The target is the circadian clock protein KaiB from Rhodoblastus acidophilus.

Target sequence: MEGREAYRLLLFVSGATPRSMRAVAAVRNLCDTRLPGAYRLDVIDAFLDPVLARDHQILALPTLLRLSPGPTKMFVGDISDPVRLAAGLGLSWRPVIAPGAPS

Starting minibinder sequence: PPRFRRGPNGADYRVSFTLRNPSGREVVINYETEGLRTDALIAAFADEMRELLERFRRNGYRVVELRVEAVEEDERYRRLKRLLEELYRRFR

All structures and binding outcomes here are computational estimates, and none has been measured.

The first step, p.Arg14Glu in the binder's first strand, is predicted to be neutral. Arg14 forms a salt bridge with target Asp81 but lies near the like charge of target Arg84. Glutamate reverses this arrangement, pairing with and resting against Arg84 while lying near the negative Asp81. Each residue has one attraction and one repulsion, which may explain the tie. The starting design remains the template, the best design so far, on which the next replacement is made.

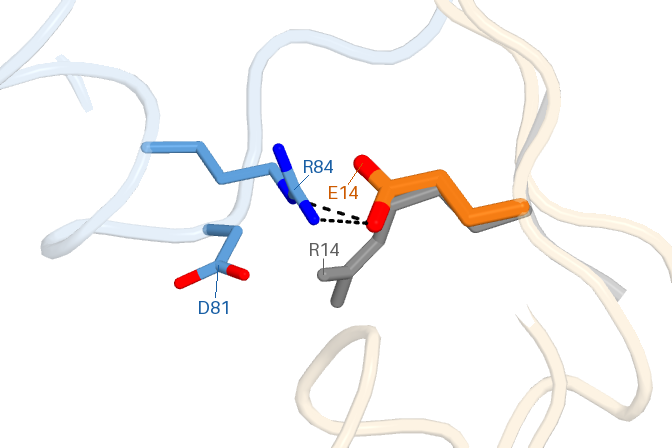
The p.Arg14Glu replacement, with the old side chain in gray, the new one in orange, and target Asp81 and Arg84 in blue. These views use one predicted model apiece and draw its polar contacts as dashes; the description keeps to bonds found in a majority of the models.

With p.Asn30Pro in the second strand, predicted binding is much weaker. Asn30 makes main-chain hydrogen bonds with target Val76 and Asp78, and its side chain also bonds to the Asp78 backbone. The proline variant yields no reliable model of the complex. Proline lacks an amide hydrogen and restricts the main chain, so it probably disrupts this pairing. Asn30 stays.

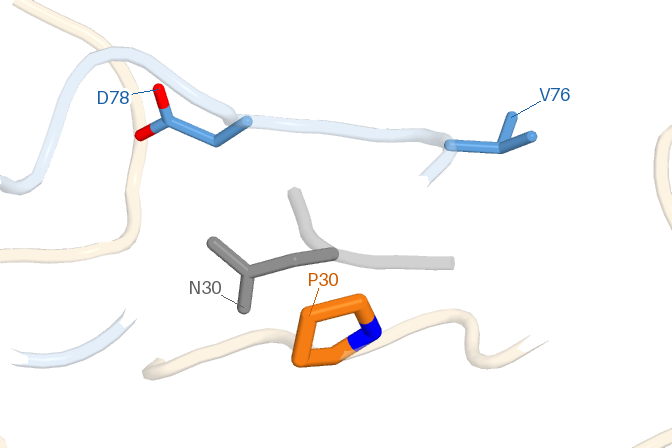
The site of p.Asn30Pro, with target Val76 and Asp78.

The replacement p.Leu52Phe, in the binder's first helix, is computed to be highly unfavorable. Leu52 only grazes target Ala60, yet with phenylalanine the binder can no longer be placed with confidence. So marginal a contact does not explain the loss, though the larger ring might disturb the binder's own packing. The template keeps leucine.

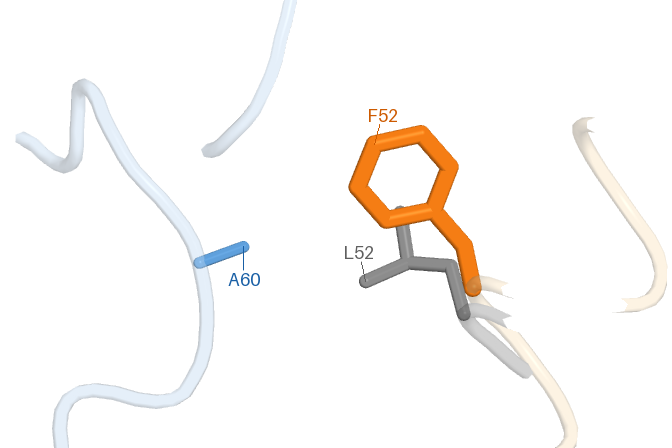
The p.Leu52Phe replacement beside target Ala60.

At position 30, p.Asn30Phe leaves predicted binding about the same. Phenylalanine preserves the main-chain bonds to target Val76 and Asp78, and trades the side-chain hydrogen bond for packing against target Asp78 and Arg84. Set beside the proline result, this suggests that the backbone matters more here than the particular side chain. The template is unchanged.

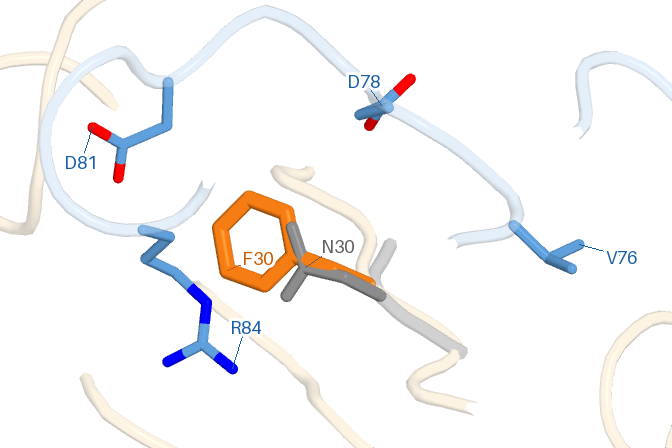
A view of p.Asn30Phe with target Val76, Asp78, Asp81 and Arg84.

The next step combines p.Tyr31Trp in the second strand with p.Arg55Lys in the first helix, and is inferior by the score. Tryptophan lies against target Gly77 as tyrosine does. Lysine keeps the hydrogen bond to the backbone of target Leu59 but loses arginine's packing on that residue. Binder Glu32 also loses its main-chain bond to target Asp78 and now sits near that residue's negative charge. Either replacement could be responsible, and neither is kept.

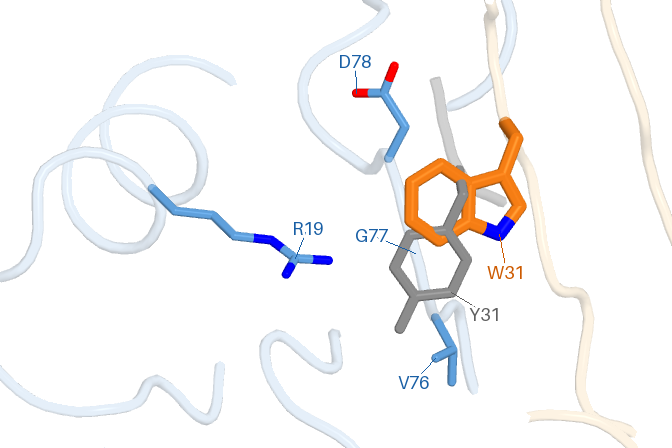
The p.Tyr31Trp replacement among target Arg19, Val76, Gly77 and Asp78.

In the second strand, p.Val27Arg is predicted to be strongly deleterious. Valine rests against target Met74, whereas the arginine variant has no dependable bound arrangement. A compact, β-branched residue suits both a strand and a nonpolar neighbor, and a long, charged one probably fits this site poorly. Val27 is retained.

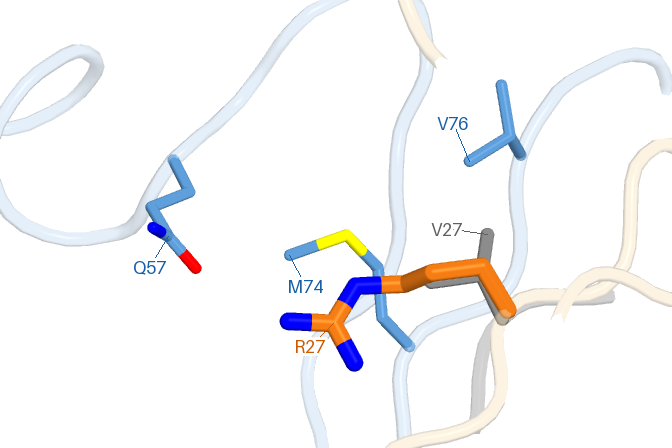
The site of p.Val27Arg, with target Gln57, Met74 and Val76.

Predicted binding is far weaker after p.Arg55Tyr. Arginine reaches from the helix to target Leu59, lying against it and donating a hydrogen bond to its backbone. No trustworthy complex emerges with tyrosine, whose rigid ring may be unable to follow the path of the flexible arginine chain. The replacement is discarded.

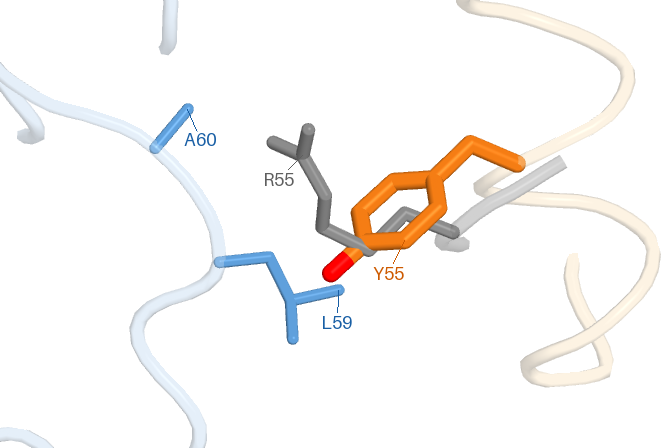
A view of p.Arg55Tyr with target Leu59 and Ala60.

The replacement p.Thr33Pro, in the loop after the second strand, is computed to be favorable. Neither threonine nor proline makes a persistent contact with the target, so direct contacts do not explain the gain. Proline may restrain the loop in a shape that supports the adjoining strand. The design with Pro33 becomes the template.

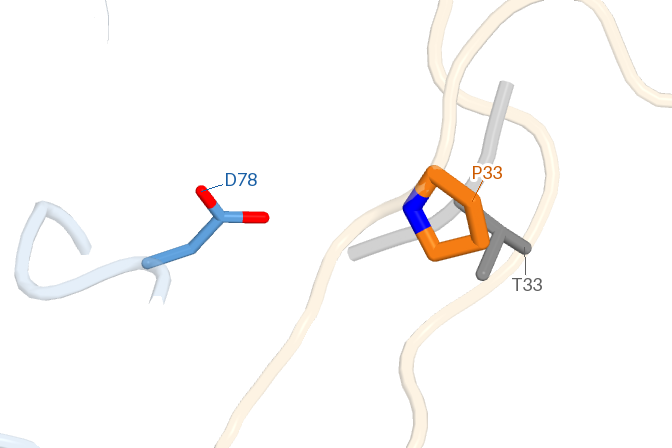
The p.Thr33Pro replacement, shown with target Asp78.

Against this new template, p.Pro33Asn is inferior by the score. Asparagine likewise has no lasting contact with the target, but the side chain of binder Asn30 loses its hydrogen bond to the backbone of target Asp78. This fits the idea that a more flexible loop unsettles the end of the strand. Pro33 stays.

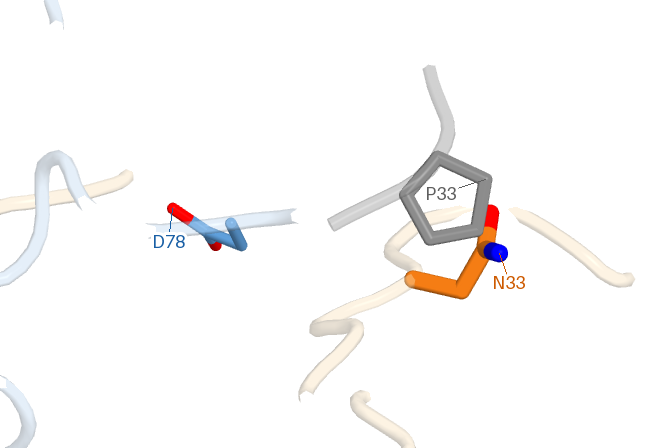
The site of p.Pro33Asn, with target Asp78.

A step to p.Val28Ile in the second strand is predicted to be neutral. Both residues form main-chain hydrogen bonds with target Met74 and Val76 and lean on target Phe75. The slightly larger isoleucine also reaches target Lys73, but this added contact brings no clear advantage, and the template keeps valine.

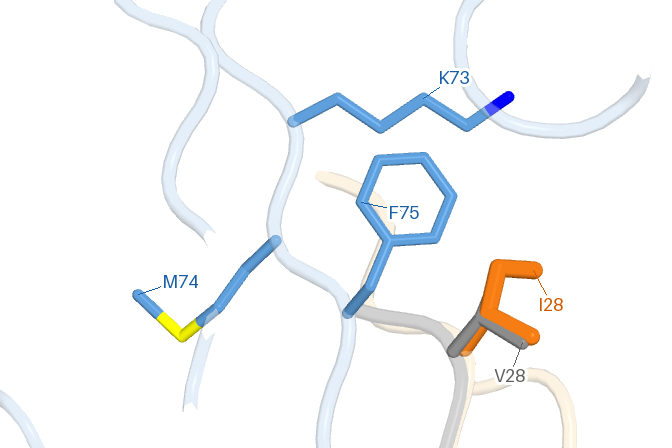
The p.Val28Ile replacement beside target Lys73, Met74 and Phe75.

Together, p.Tyr31Phe and p.Arg55Val are computed to be unfavorable. Phenylalanine still covers target Gly77, but the short valine hardly reaches target Leu59 and has no side-chain donor for its backbone. Binder Asn30 also loses its side-chain bond to target Asp78, and binder Glu69 its salt bridge with target Arg84. The lost hold on Leu59 is a plausible cause, although this step cannot separate the replacements. Neither is carried forward.

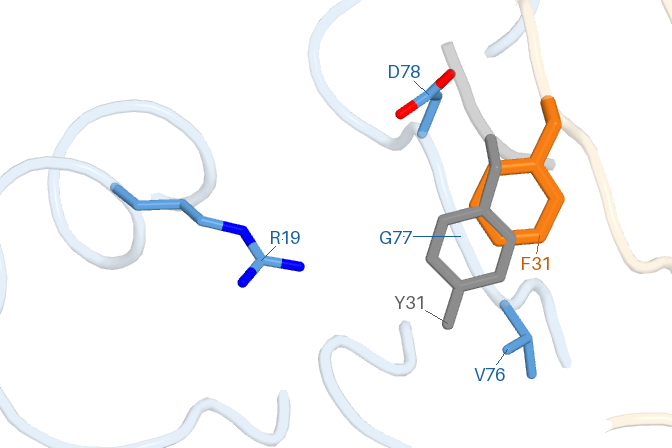
A view of p.Tyr31Phe with target Arg19, Val76, Gly77 and Asp78.

Made on the template containing Pro33, p.Arg14Glu again leaves predicted binding essentially unchanged. Both side chains rest against target Arg84 here. Glutamate exchanges the salt bridge to target Asp81 for one to Arg84, while binder Asn30 loses its side-chain bond to target Asp78. This patch of mixed charge appears to accept either sign, and Arg14 remains.

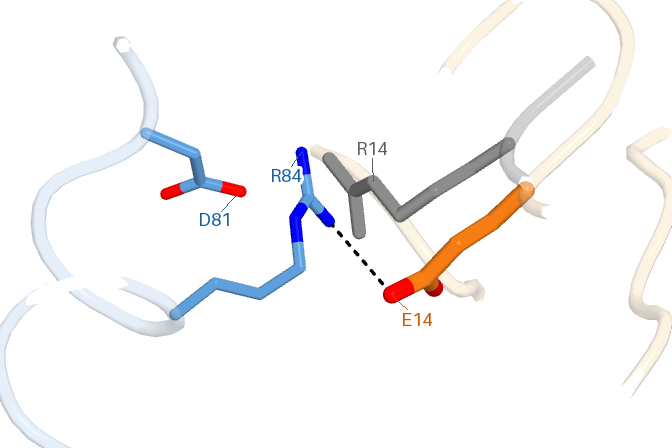
The p.Arg14Glu replacement with target Asp81 and Arg84.

On its own, p.Arg55Ile is predicted to be deleterious. Isoleucine makes only glancing contact with target Leu59, where arginine provides both packing and a hydrogen bond. A hydrophobic side chain is apparently not enough opposite this leucine, and reach and a polar tip seem to count. The template keeps Arg55.

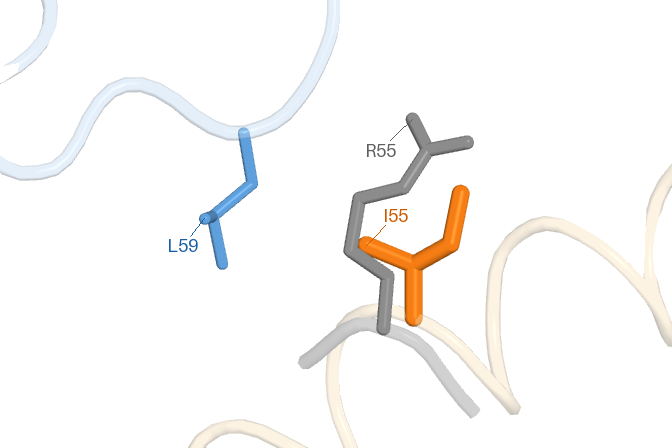
The site of p.Arg55Ile, with target Leu59.

Back in the loop, p.Pro33Ser gives weaker predicted binding. Serine, like proline, forms no stable contact with the target. Binder Asn30 now leans on target Arg84 and loses its side-chain bond to the backbone of target Asp78. Threonine, asparagine and serine all rank below proline, which points to conformational restraint as its likely contribution. Pro33 is retained.

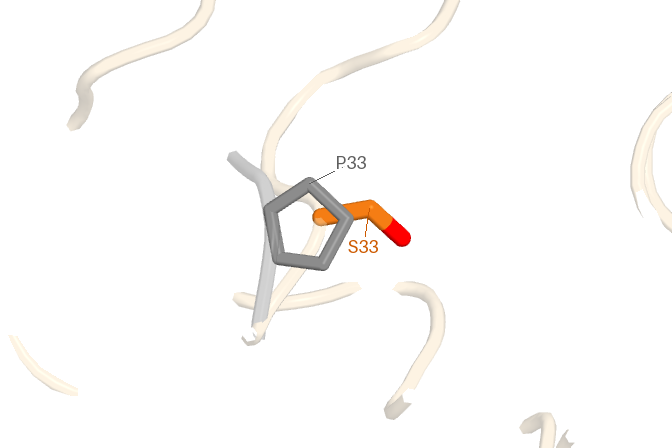
The p.Pro33Ser replacement, with the old binder overlaid on the new pose and no target residue near enough to be drawn.

In the second strand, p.Val28Phe is predicted to be beneficial. The main-chain bonds to target Met74 and Val76 persist, and the ring lies against target Lys73 as well as Phe75. Isoleucine reaches the same residues without a gain, so the broad aromatic surface may be what helps. Other contacts shift too: binder Ser16 gains a hydrogen bond to target Arg84 as binder Glu69 loses its salt bridge there, and binder Glu26 and Arg55 lose their packing against target Lys73 and Leu59, respectively. Phe28 joins Pro33 in the template.

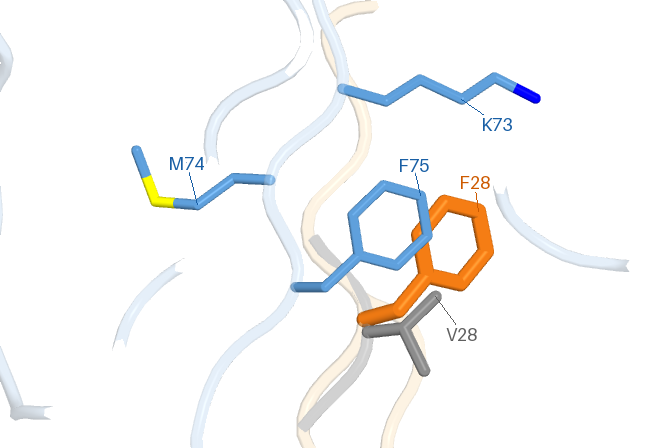
A view of p.Val28Phe with target Lys73, Met74 and Phe75.

The replacement p.Arg55Gln is inferior to this template by the score. Arginine here still donates its hydrogen bond to the backbone of target Leu59, whereas glutamine scarcely meets that residue. Glutamine can also donate hydrogen bonds, but it is probably too short to make this one. Arg55 stays.

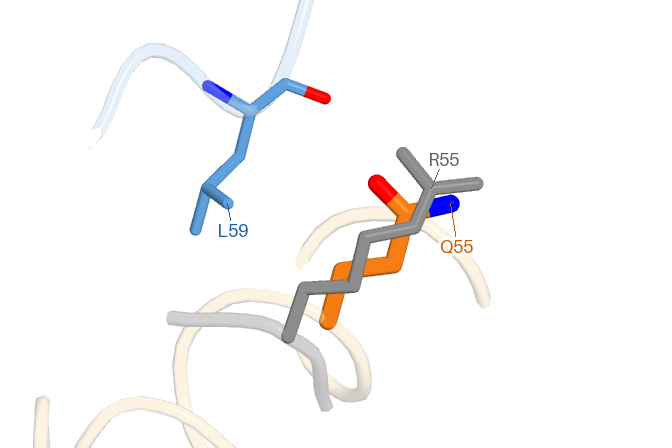
The p.Arg55Gln replacement beside target Leu59.

With p.Val27Met, predicted binding is much weaker. Methionine keeps valine's contact with target Met74 and adds one with target Val76, so the contacts alone do not account for the loss. Both methionine and arginine are long, flexible and unbranched at the β carbon, which suggests that the position depends on valine's compact shape or strand preference. The template is unchanged.

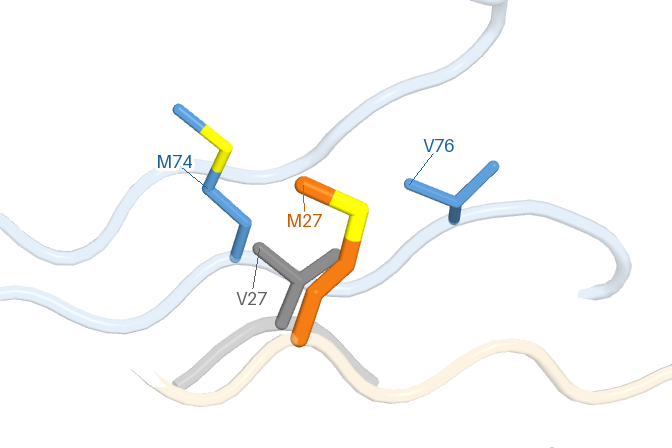
The site of p.Val27Met, with target Met74 and Val76.

Taken alone, p.Tyr31Phe is computed to be unfavorable. In the current template, tyrosine touches both Arg19 and Gly77 of the target, and phenylalanine retains only Gly77. Binder Glu69 regains its salt bridge with target Arg84, but that does not make up the difference. The hydroxyl group probably helps by extending the side chain toward Arg19. Tyr31 is kept.

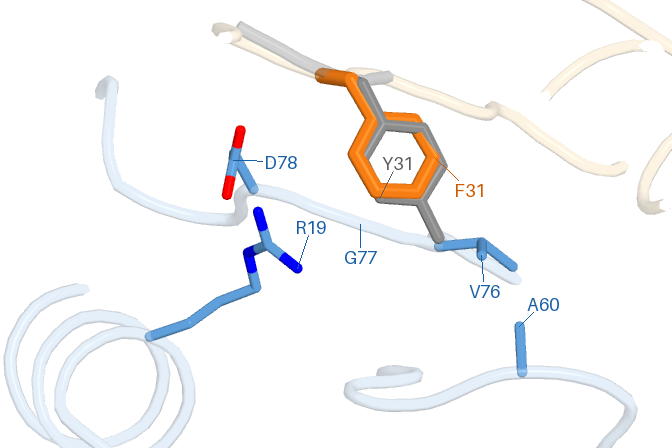
The p.Tyr31Phe replacement among target Arg19, Ala60, Val76, Gly77 and Asp78.

A step pairing p.Asn9Arg in a loop with p.Arg25Leu in the second strand gives stronger predicted binding. Asn9 has no consistent contact with the target, while Arg9 lies against target Arg22 despite their like charges. Arg25 only brushes target His56, Gln57, Leu65, Thr72 and Met74, whereas Leu25 settles against Thr72. Leucine may suit the methyl group of that threonine, and arginine side chains can stack on one another, but the gain cannot be assigned to either replacement. Both are carried forward.

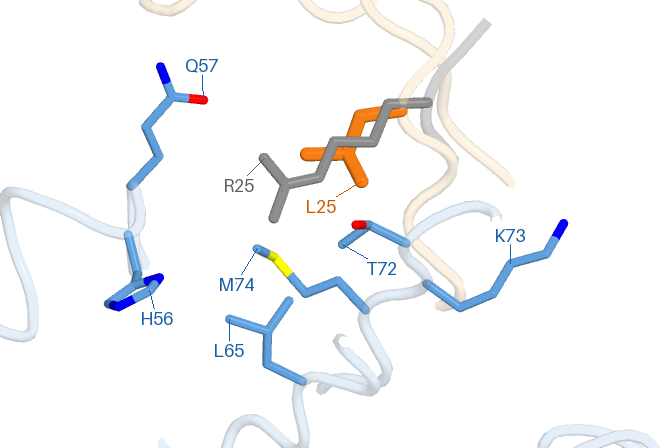
A view of p.Arg25Leu with target His56, Gln57, Leu65, Thr72, Lys73 and Met74.

The resulting design is the best of the series. It carries p.Asn9Arg, p.Arg25Leu, p.Val28Phe and p.Thr33Pro, its interface is modelled with confidence, and its predicted binding is much stronger than that of the starting design.

Final minibinder sequence: PPRFRRGPRGADYRVSFTLRNPSGLEVFINYEPEGLRTDALIAAFADEMRELLERFRRNGYRVVELRVEAVEEDERYRRLKRLLEELYRRFR

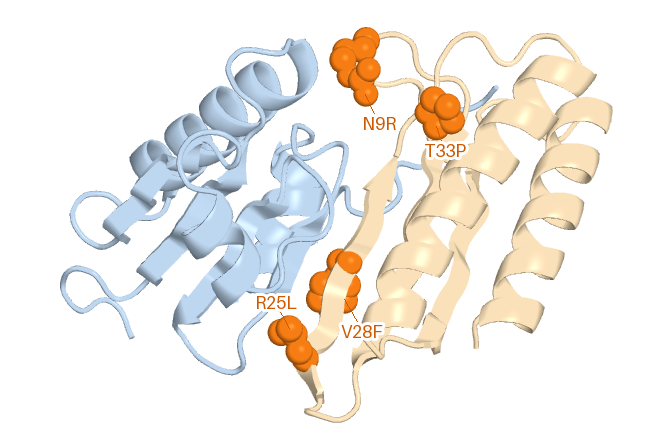
The whole final complex, with the target in pale blue, the binder in pale orange and the side chains that differ from the start as orange spheres.

Against KaiB, the predictions favor a binder strand that pairs with the target backbone, with binder positions 26, 28 and 30 bonding to target Met74, Val76 and Asp78. Along that strand they favor a compact valine at 27 against target Met74, an aromatic ring at 28 across target Lys73 and Phe75, and tyrosine at 31 against target Arg19 and Gly77. Position 30 accepts asparagine or phenylalanine, both of which keep the backbone pairing. Binder Glu26 adds a salt bridge to target Lys73, and binder Ile29 rests on target Val76, though neither is varied here.

Beyond the strand, the predictions favor arginine at binder position 55, long enough to bond to the backbone of target Leu59, which binder Phe56 and Asn59 also contact. They also favor leucine at 52 and proline at 33, although these have little direct contact, and Arg9 with Leu25 as a pair. Position 14 can carry either charge opposite target Asp81 and Arg84. The choices to avoid most, by these predictions, are proline at 30, long side chains at 27, and aromatic rings at 52 or 55. Smaller computed penalties follow from shortening the side chain at 55, removing the hydroxyl at 31, or putting a more flexible residue at 33.